Side-chain swaps in a minibinder against a DUF1330 domain-containing protein

Target sequence: MSAYLIVDLDIHDMKSIEDYRSKALPLVAKAGGKLIAIDESPLELEGWIATNMLIIEFPDKDAIRQLFASPEYAPLAAQRQAAAASRIIAINGV

Starting binder sequence: QEYTYEDLKLQYRYSQRRLRILSRKLEEHRNSPLYPAIERRYLKVRYRAAVARAQMAVALARRRAQ

Predicted structure:
Amino acid sequence: MSAYLIVDLDIHDMKSIEDYRSKALPLVAKAGGKLIAIDESPLELEGWIATNMLIIEFPDKDAIRQLFASPEYAPLAAQRQAAAASRIIAINGV
Amino acid sequence: QEYTYEDLKLQYRYSQRRLRILSRKLEEHRNSPLYPAIERRYLKVRYRAAVARAQMAVALARRRAQ
Repeated sequence: MSAYLIVDLDIHDMKSIEDYRSKALPLVAKAGGKLIAIDESPLELEGWIATNMLIIEFPDKDAIRQLFASPEYAPLAAQRQAAAASRIIAINGV
Repeated sequence: QEYTYEDLKLQYRYSQRRLRILSRKLEEHRNSPLYPAIERRYLKVRYRAAVARAQMAVALARRRAQ
């Protein structure tokens, strides 16, 4: 059962985010992640405002946990957090 | 952190694109309960654009002093 990482980034340092993305992409791919949605202008229907939305599909939540817990990702997470206000969750697919 | 003029211009252009998007959303949501939240975000990004523009001016001045 696939899992989906849902990412909303309010970016205040675009250069650092571009650098982060170039370094994080190989780790995401190694964890089995596949970008399936990106939207910088989500449609506001009810209840919340998002900024830059990404959805990344993974084999399961364990793949996401392992990525986020890995020593290789930790400094990249710090870089992302310094460059953007980040709201990130993971959910199961059907 | 030391950013070049080109790096700061990237931030400025990104902020300007965000402002165009948010301006359209403010118009679309003129009578929505979401309007105040969208407006707060617009003002935040407008501030970021102003900061980036000021930083570009400083970076350009430093380049000319070299």

All structures and binding outcomes described here were computed predictions, not measurements.

1. Y14M, in the binder's first helix, brought a large loss in predicted binding against the reference, meaning the best design so far and here the starting one. The tyrosine had rested against target I11 and M14, whereas the mutant could not be placed reliably on the target. Methionine is hydrophobic but narrow and flexible, so this patch may have needed the broad ring, its hydroxyl, or both.

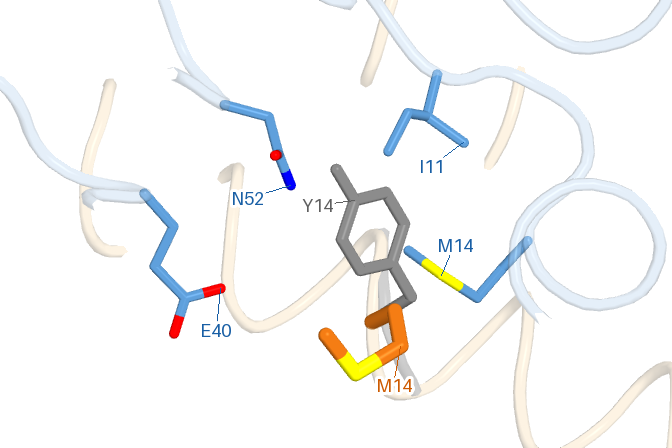
The Y14M swap with target I11, M14, E40 and N52, showing the old side chain in gray, the new one in orange and target residues in blue. Here and below, any dashes link polar atoms that lie close in one sampled model; the text counts only contacts that most of the models share.

2. The double mutant Y14D, R17F was predicted to be a far weaker binder than the reference. It put a carboxylate where the ring had met target I11 and M14, and an uncharged ring where arginine had formed a salt bridge with target E40. No dependable bound structure emerged. Both swaps looked chemically mismatched to their old partners, but their effects could not be separated.

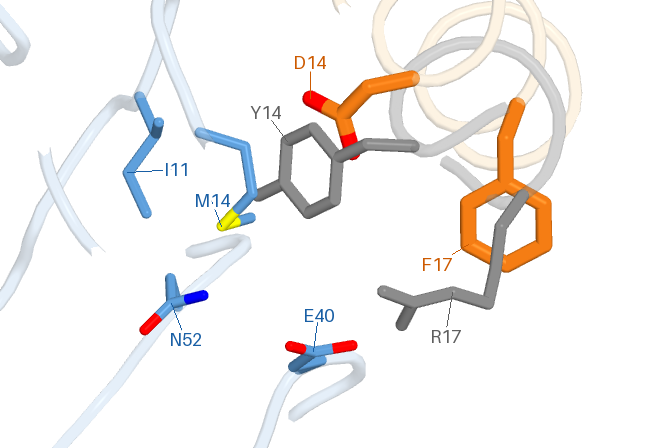
The Y14D and R17F swaps with target I11, M14, E40 and N52.

3. Relative to the reference, R17L made a much poorer binder in the model. Leucine could not replace the salt bridge to E40, in a target loop, and the binding arrangement became uncertain. Since this swap came alone, it suggested that position 17 needed a long, positively charged side chain facing the acid.

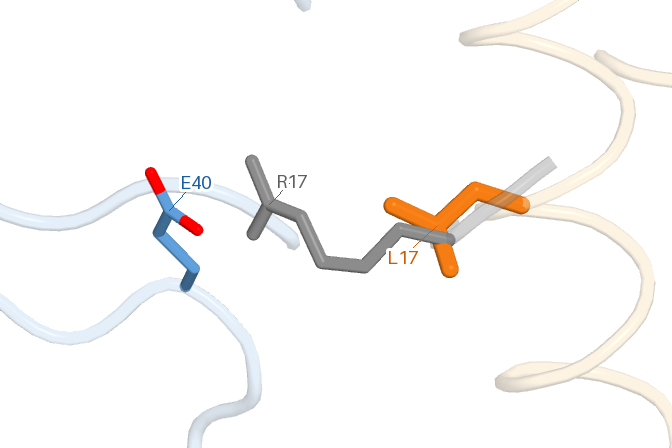
The R17L swap with target E40.

4. With I21A, the binder was expected to hold the target less firmly. Isoleucine in the first helix had leaned on target E40, while alanine only grazed target S41. A new hydrogen bond from binder H29 to the backbone of target E44 did not make up the difference. The methyl group was probably too small to fill the space beside this loop.

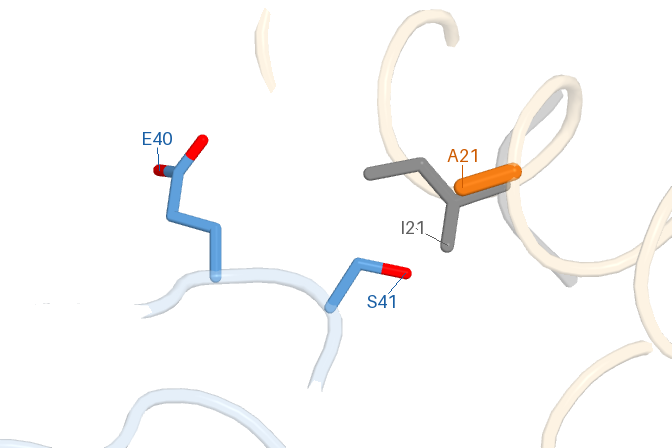
The I21A swap with target E40 and S41.

5. The D7Y mutant fell far short of the reference in predicted binding. Near the start of the first helix, the aspartate had lain against K15 of a target helix and formed a salt bridge with it. Tyrosine left the complex without a trustworthy model, plausibly because it removed the complementary charge and added considerable bulk.

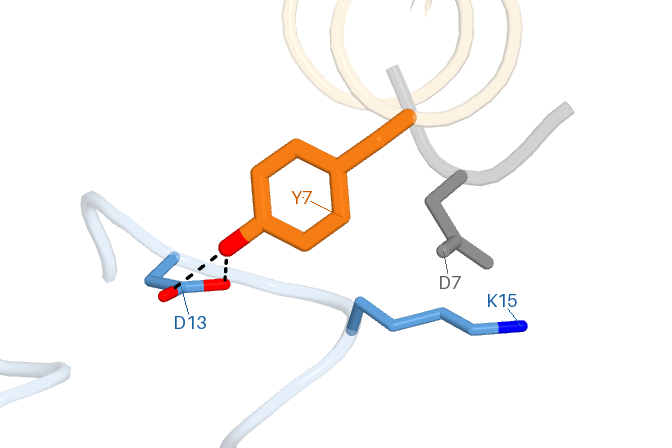
The D7Y swap with target D13 and K15.

6. R41M, in the binder's second helix, left predicted binding essentially as it was. Arginine had hydrogen-bonded to target T51 and the backbone of target A50, but had also sat near the like charge of target R87. Methionine instead nestled against target D10 and T51. Elsewhere, binder R18 gained packing and a salt bridge with target E40, while binder I21 lost its contact there. Gains and losses apparently cancelled, and the reference stood.

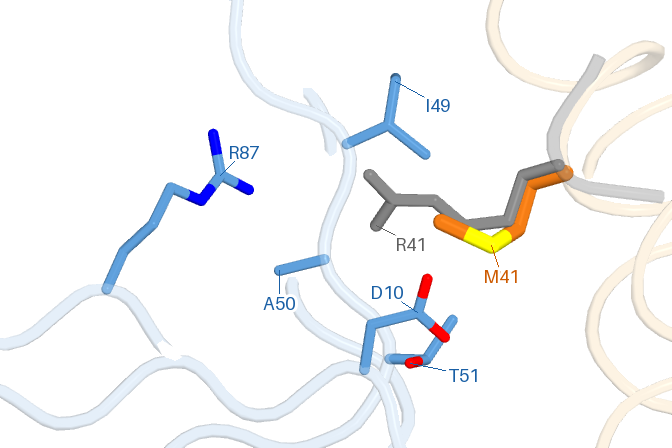
The R41M swap with target D10, I49, A50, T51 and R87.

7. For D7E with R48E, the computed outcome was a heavy loss. The first swap lengthened the acid paired with target K15. The second reversed the charge of a second-helix arginine that had formed a salt bridge with target D10, hydrogen-bonded to the backbone of target I11 and rested on target H12. The mutant found no convincing placement. Repulsion from target D10 was a reasonable suspect, although this pair did not isolate it.

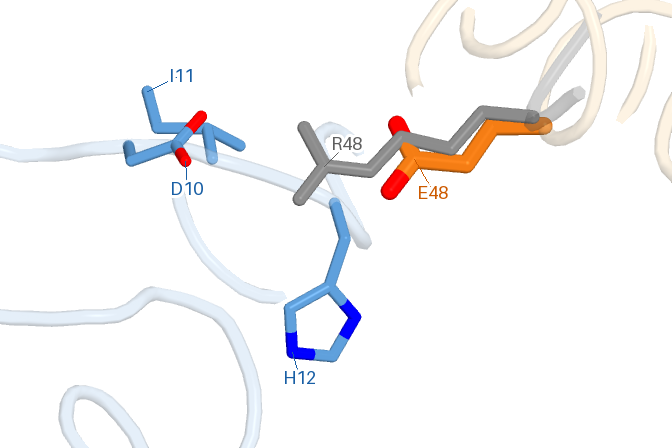
The R48E swap with target D10, I11 and H12.

8. The mutant carrying R18Q and R41Q was predicted to be a stronger binder, and it became the reference. R18 had hydrogen-bonded to the backbone of target E40, whereas Q18 only brushed target E40 and T51. Q41 gave up arginine's bonds to target A50 and T51, but hydrogen-bonded to target D10 and packed against target I49 and T51. Binder A37 also reached target I49, while binder I21 left target E40. A neutral amide at position 41 may have preserved polar bonding without repelling target R87, though the credit belonged to the two swaps together.

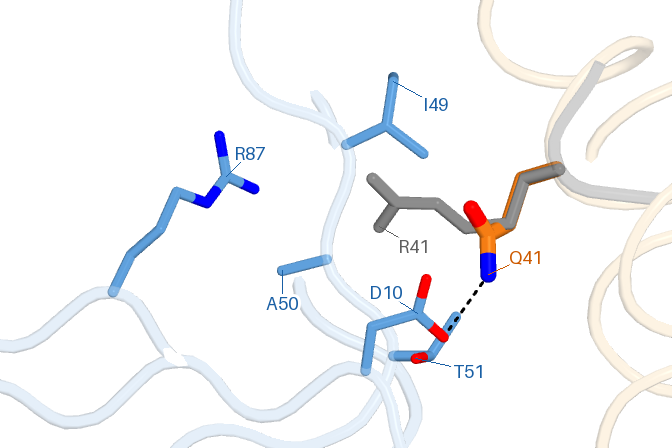
The R41Q swap with target D10, I49, A50, T51 and R87.

9. D7E, this time alone, made a poorer binder than the reference by prediction. Glutamate kept the charge but lost the salt bridge to target K15 and found no lasting partner. Binder Y3 also lost its hold on target D13 and K15, and new packing of binder Q11 on target D13 and binder L34 on target L45 did not compensate. Taken with D7Y, this implied that the site favored a short acid and that charge alone was insufficient.

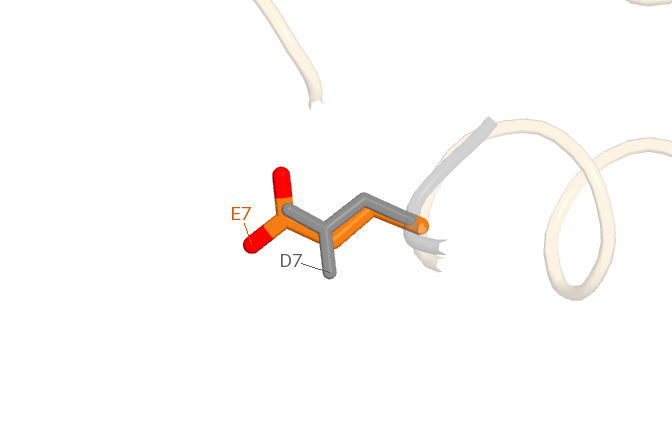
The D7E swap, with the old binder laid onto the new pose and no target residue near enough to draw.

10. With Q11N, the modelled binder held the target much more firmly, and this mutant became the reference. Glutamine in the first helix had hydrogen-bonded to the backbone of target M14. Asparagine kept that bond, added bonds to target D13 and the backbone of target K15, and packed against D13. Being one methylene shorter apparently placed the amide where it could engage the junction of a target loop and helix, where backbone groups often lack partners.

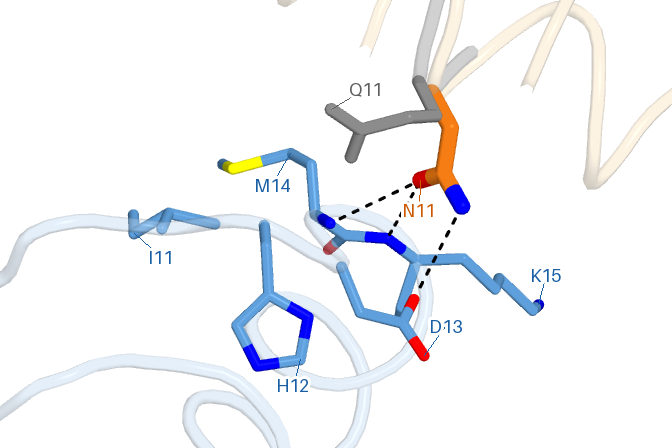
The Q11N swap with target I11, H12, D13, M14 and K15.

11. The K25F, R48E mutant greatly underperformed the reference in predicted binding. K25, in the first helix, had hydrogen-bonded to target S41 and the backbone of target S41 and P42, and had formed a salt bridge with target E44. Phenylalanine could supply none of these bonds, while R48E again replaced the partner of target D10 with a like charge. No reliable complex resulted, and either swap could have been responsible.

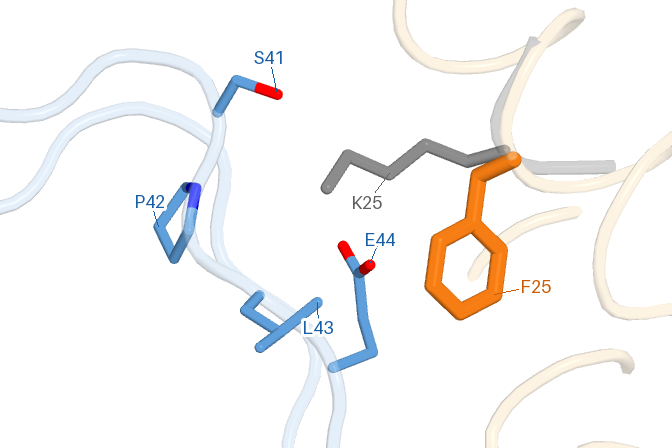
The K25F swap with target S41, P42, L43 and E44, the mutant laid onto the earlier design's pose.

12. L34F, in the second helix, left expected binding about where it had been. Leucine had touched target E44, while the larger ring spread across target E44, L45, E46, G47 and I49. Binder H29 also gained a hydrogen bond to target E44. The contacts did not explain why this wider footprint brought no clear benefit, and the reference kept its leucine.

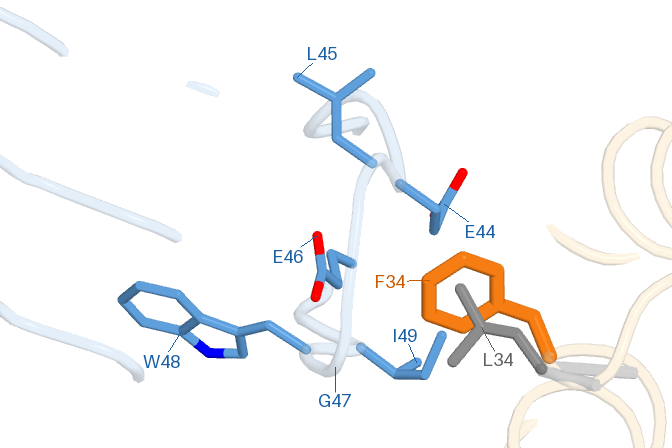
The L34F swap with target E44, L45, E46, G47, W48 and I49.

13. D7G with L10K produced a large predicted loss against the reference. Glycine gave up the salt bridge to target K15 and scarcely reached it. Leucine had packed against M14, K15 and E18 of the target helix; lysine retained K15 and E18 and formed a salt bridge with the latter, but left M14. The lost aspartate, the lost hydrophobic contact and glycine's tendency to loosen helices could each have contributed.

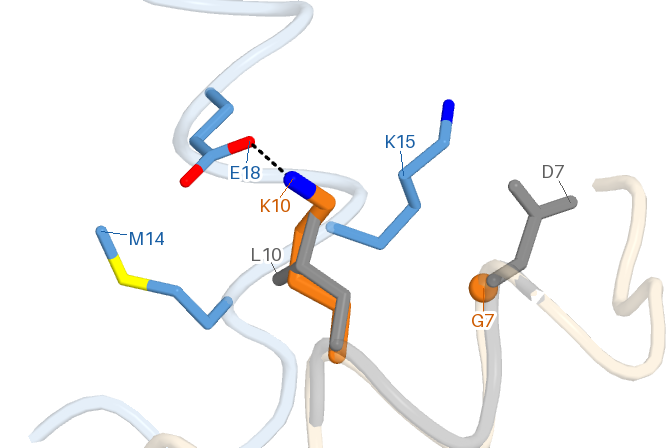
The L10K and D7G swaps with target M14, K15 and E18.

14. As a variant of the reference, N11I was computed to be a far weaker binder. Isoleucine's side chain could not reproduce the hydrogen bonds to target D13 and the backbone of target M14 and K15, and the model settled on no credible placement. Together with the glutamine comparison, this pointed to a need for both polarity and the proper length.

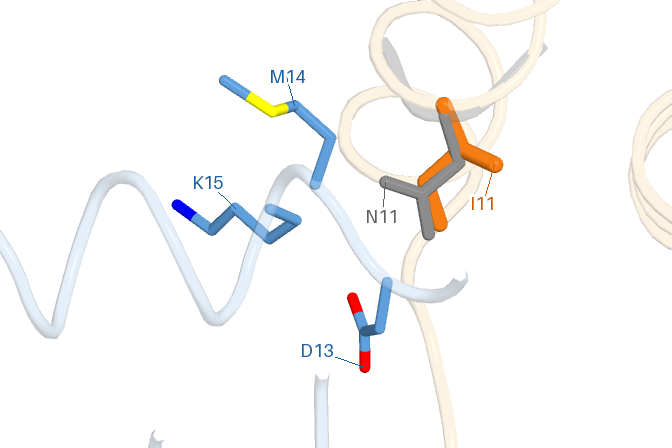
The N11I swap with target D13, M14 and K15, the mutant laid onto the earlier design's pose.

15. Relative to the reference, Q18R with K44M made a poorer predicted binder. Q18 had by then come to rest on target T51 and bond to its backbone; arginine bonded instead to the backbone of target E40. In the second helix, methionine lost lysine's salt bridge to D10 on a target strand and made no consistent contact. Binder Q41 also lost its contacts with target D10 and T51, and binder H29 left target E44, although binder I21 regained target E40. Weakened bonding around target D10 and T51 was a likely cause, but neither swap could be singled out.

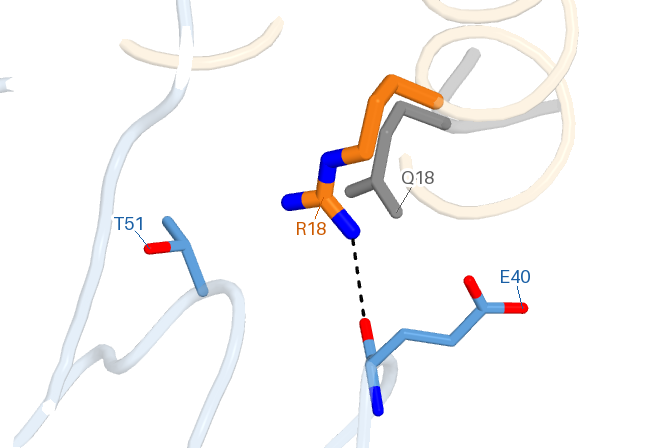
The Q18R swap with target E40 and T51.

16. With L10I, the binder was predicted to hold the target more firmly, and the swap was kept. Isoleucine preserved leucine's packing on target M14 and K15 but no longer touched target E18, while binder Q18 gained a hydrogen bond to the backbone of target E40. Branching nearer the backbone may have adjusted how the helix sat, though the contacts offered only a partial explanation.

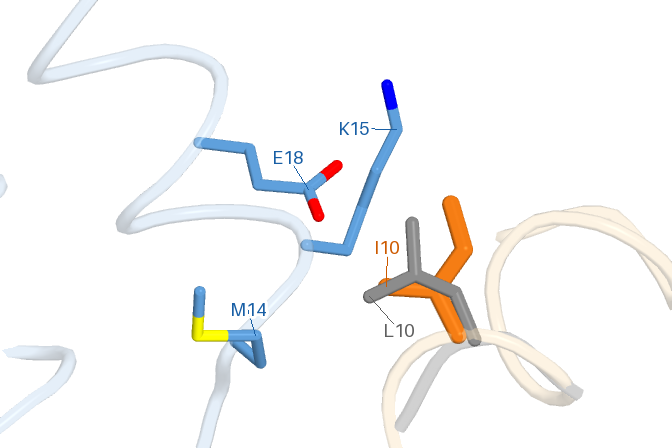
The L10I swap with target M14, K15 and E18.

This last mutant was the best design overall. It carried L10I, Q11N, R18Q and R41Q, had a confidently modelled interface, and was predicted to bind far better than the starting design.

Final binder sequence: QEYTYEDLKINYRYSQRQLRILSRKLEEHRNSPLYPAIERQYLKVRYRAAVARAQMAVALARRRAQ

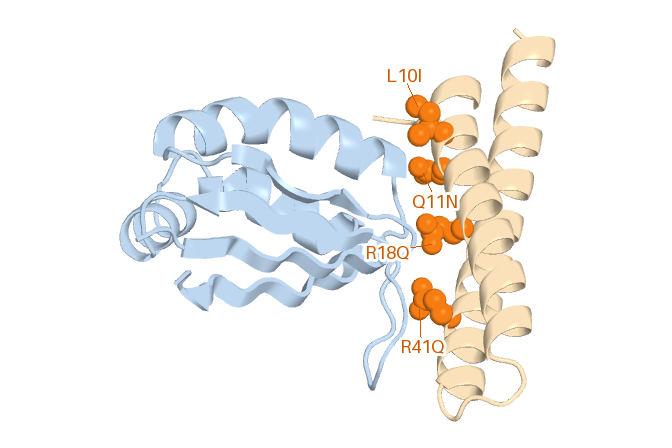
The whole final complex, with the target in pale blue, the binder in pale orange and side chains that differ from the start as orange spheres.

Around target D13, M14 and K15, the predictions favored closely fitted side chains on the binder: a short acid at position 7, isoleucine at 10 and, most clearly, a short amide at 11. They also favored tyrosine at binder position 14, which covered target I11 and M14 and, in the best design, hydrogen-bonded to target N52.

The target's acids were best met by the binder's positive charges, with R17 facing E40, K25 facing E44, and K44 and R48 facing D10, although only R17 was tested alone. Near target T51, glutamines at binder positions 18 and 41 were favored as a pair over arginines. Binder position 21 preferred isoleucine's bulk to alanine, while position 34 accepted leucine or phenylalanine. The predictions argued against replacing salt-bridge or amide partners with hydrophobic groups, lengthening the side chains at positions 7 and 11, and assuming that a wider contact surface would by itself improve binding.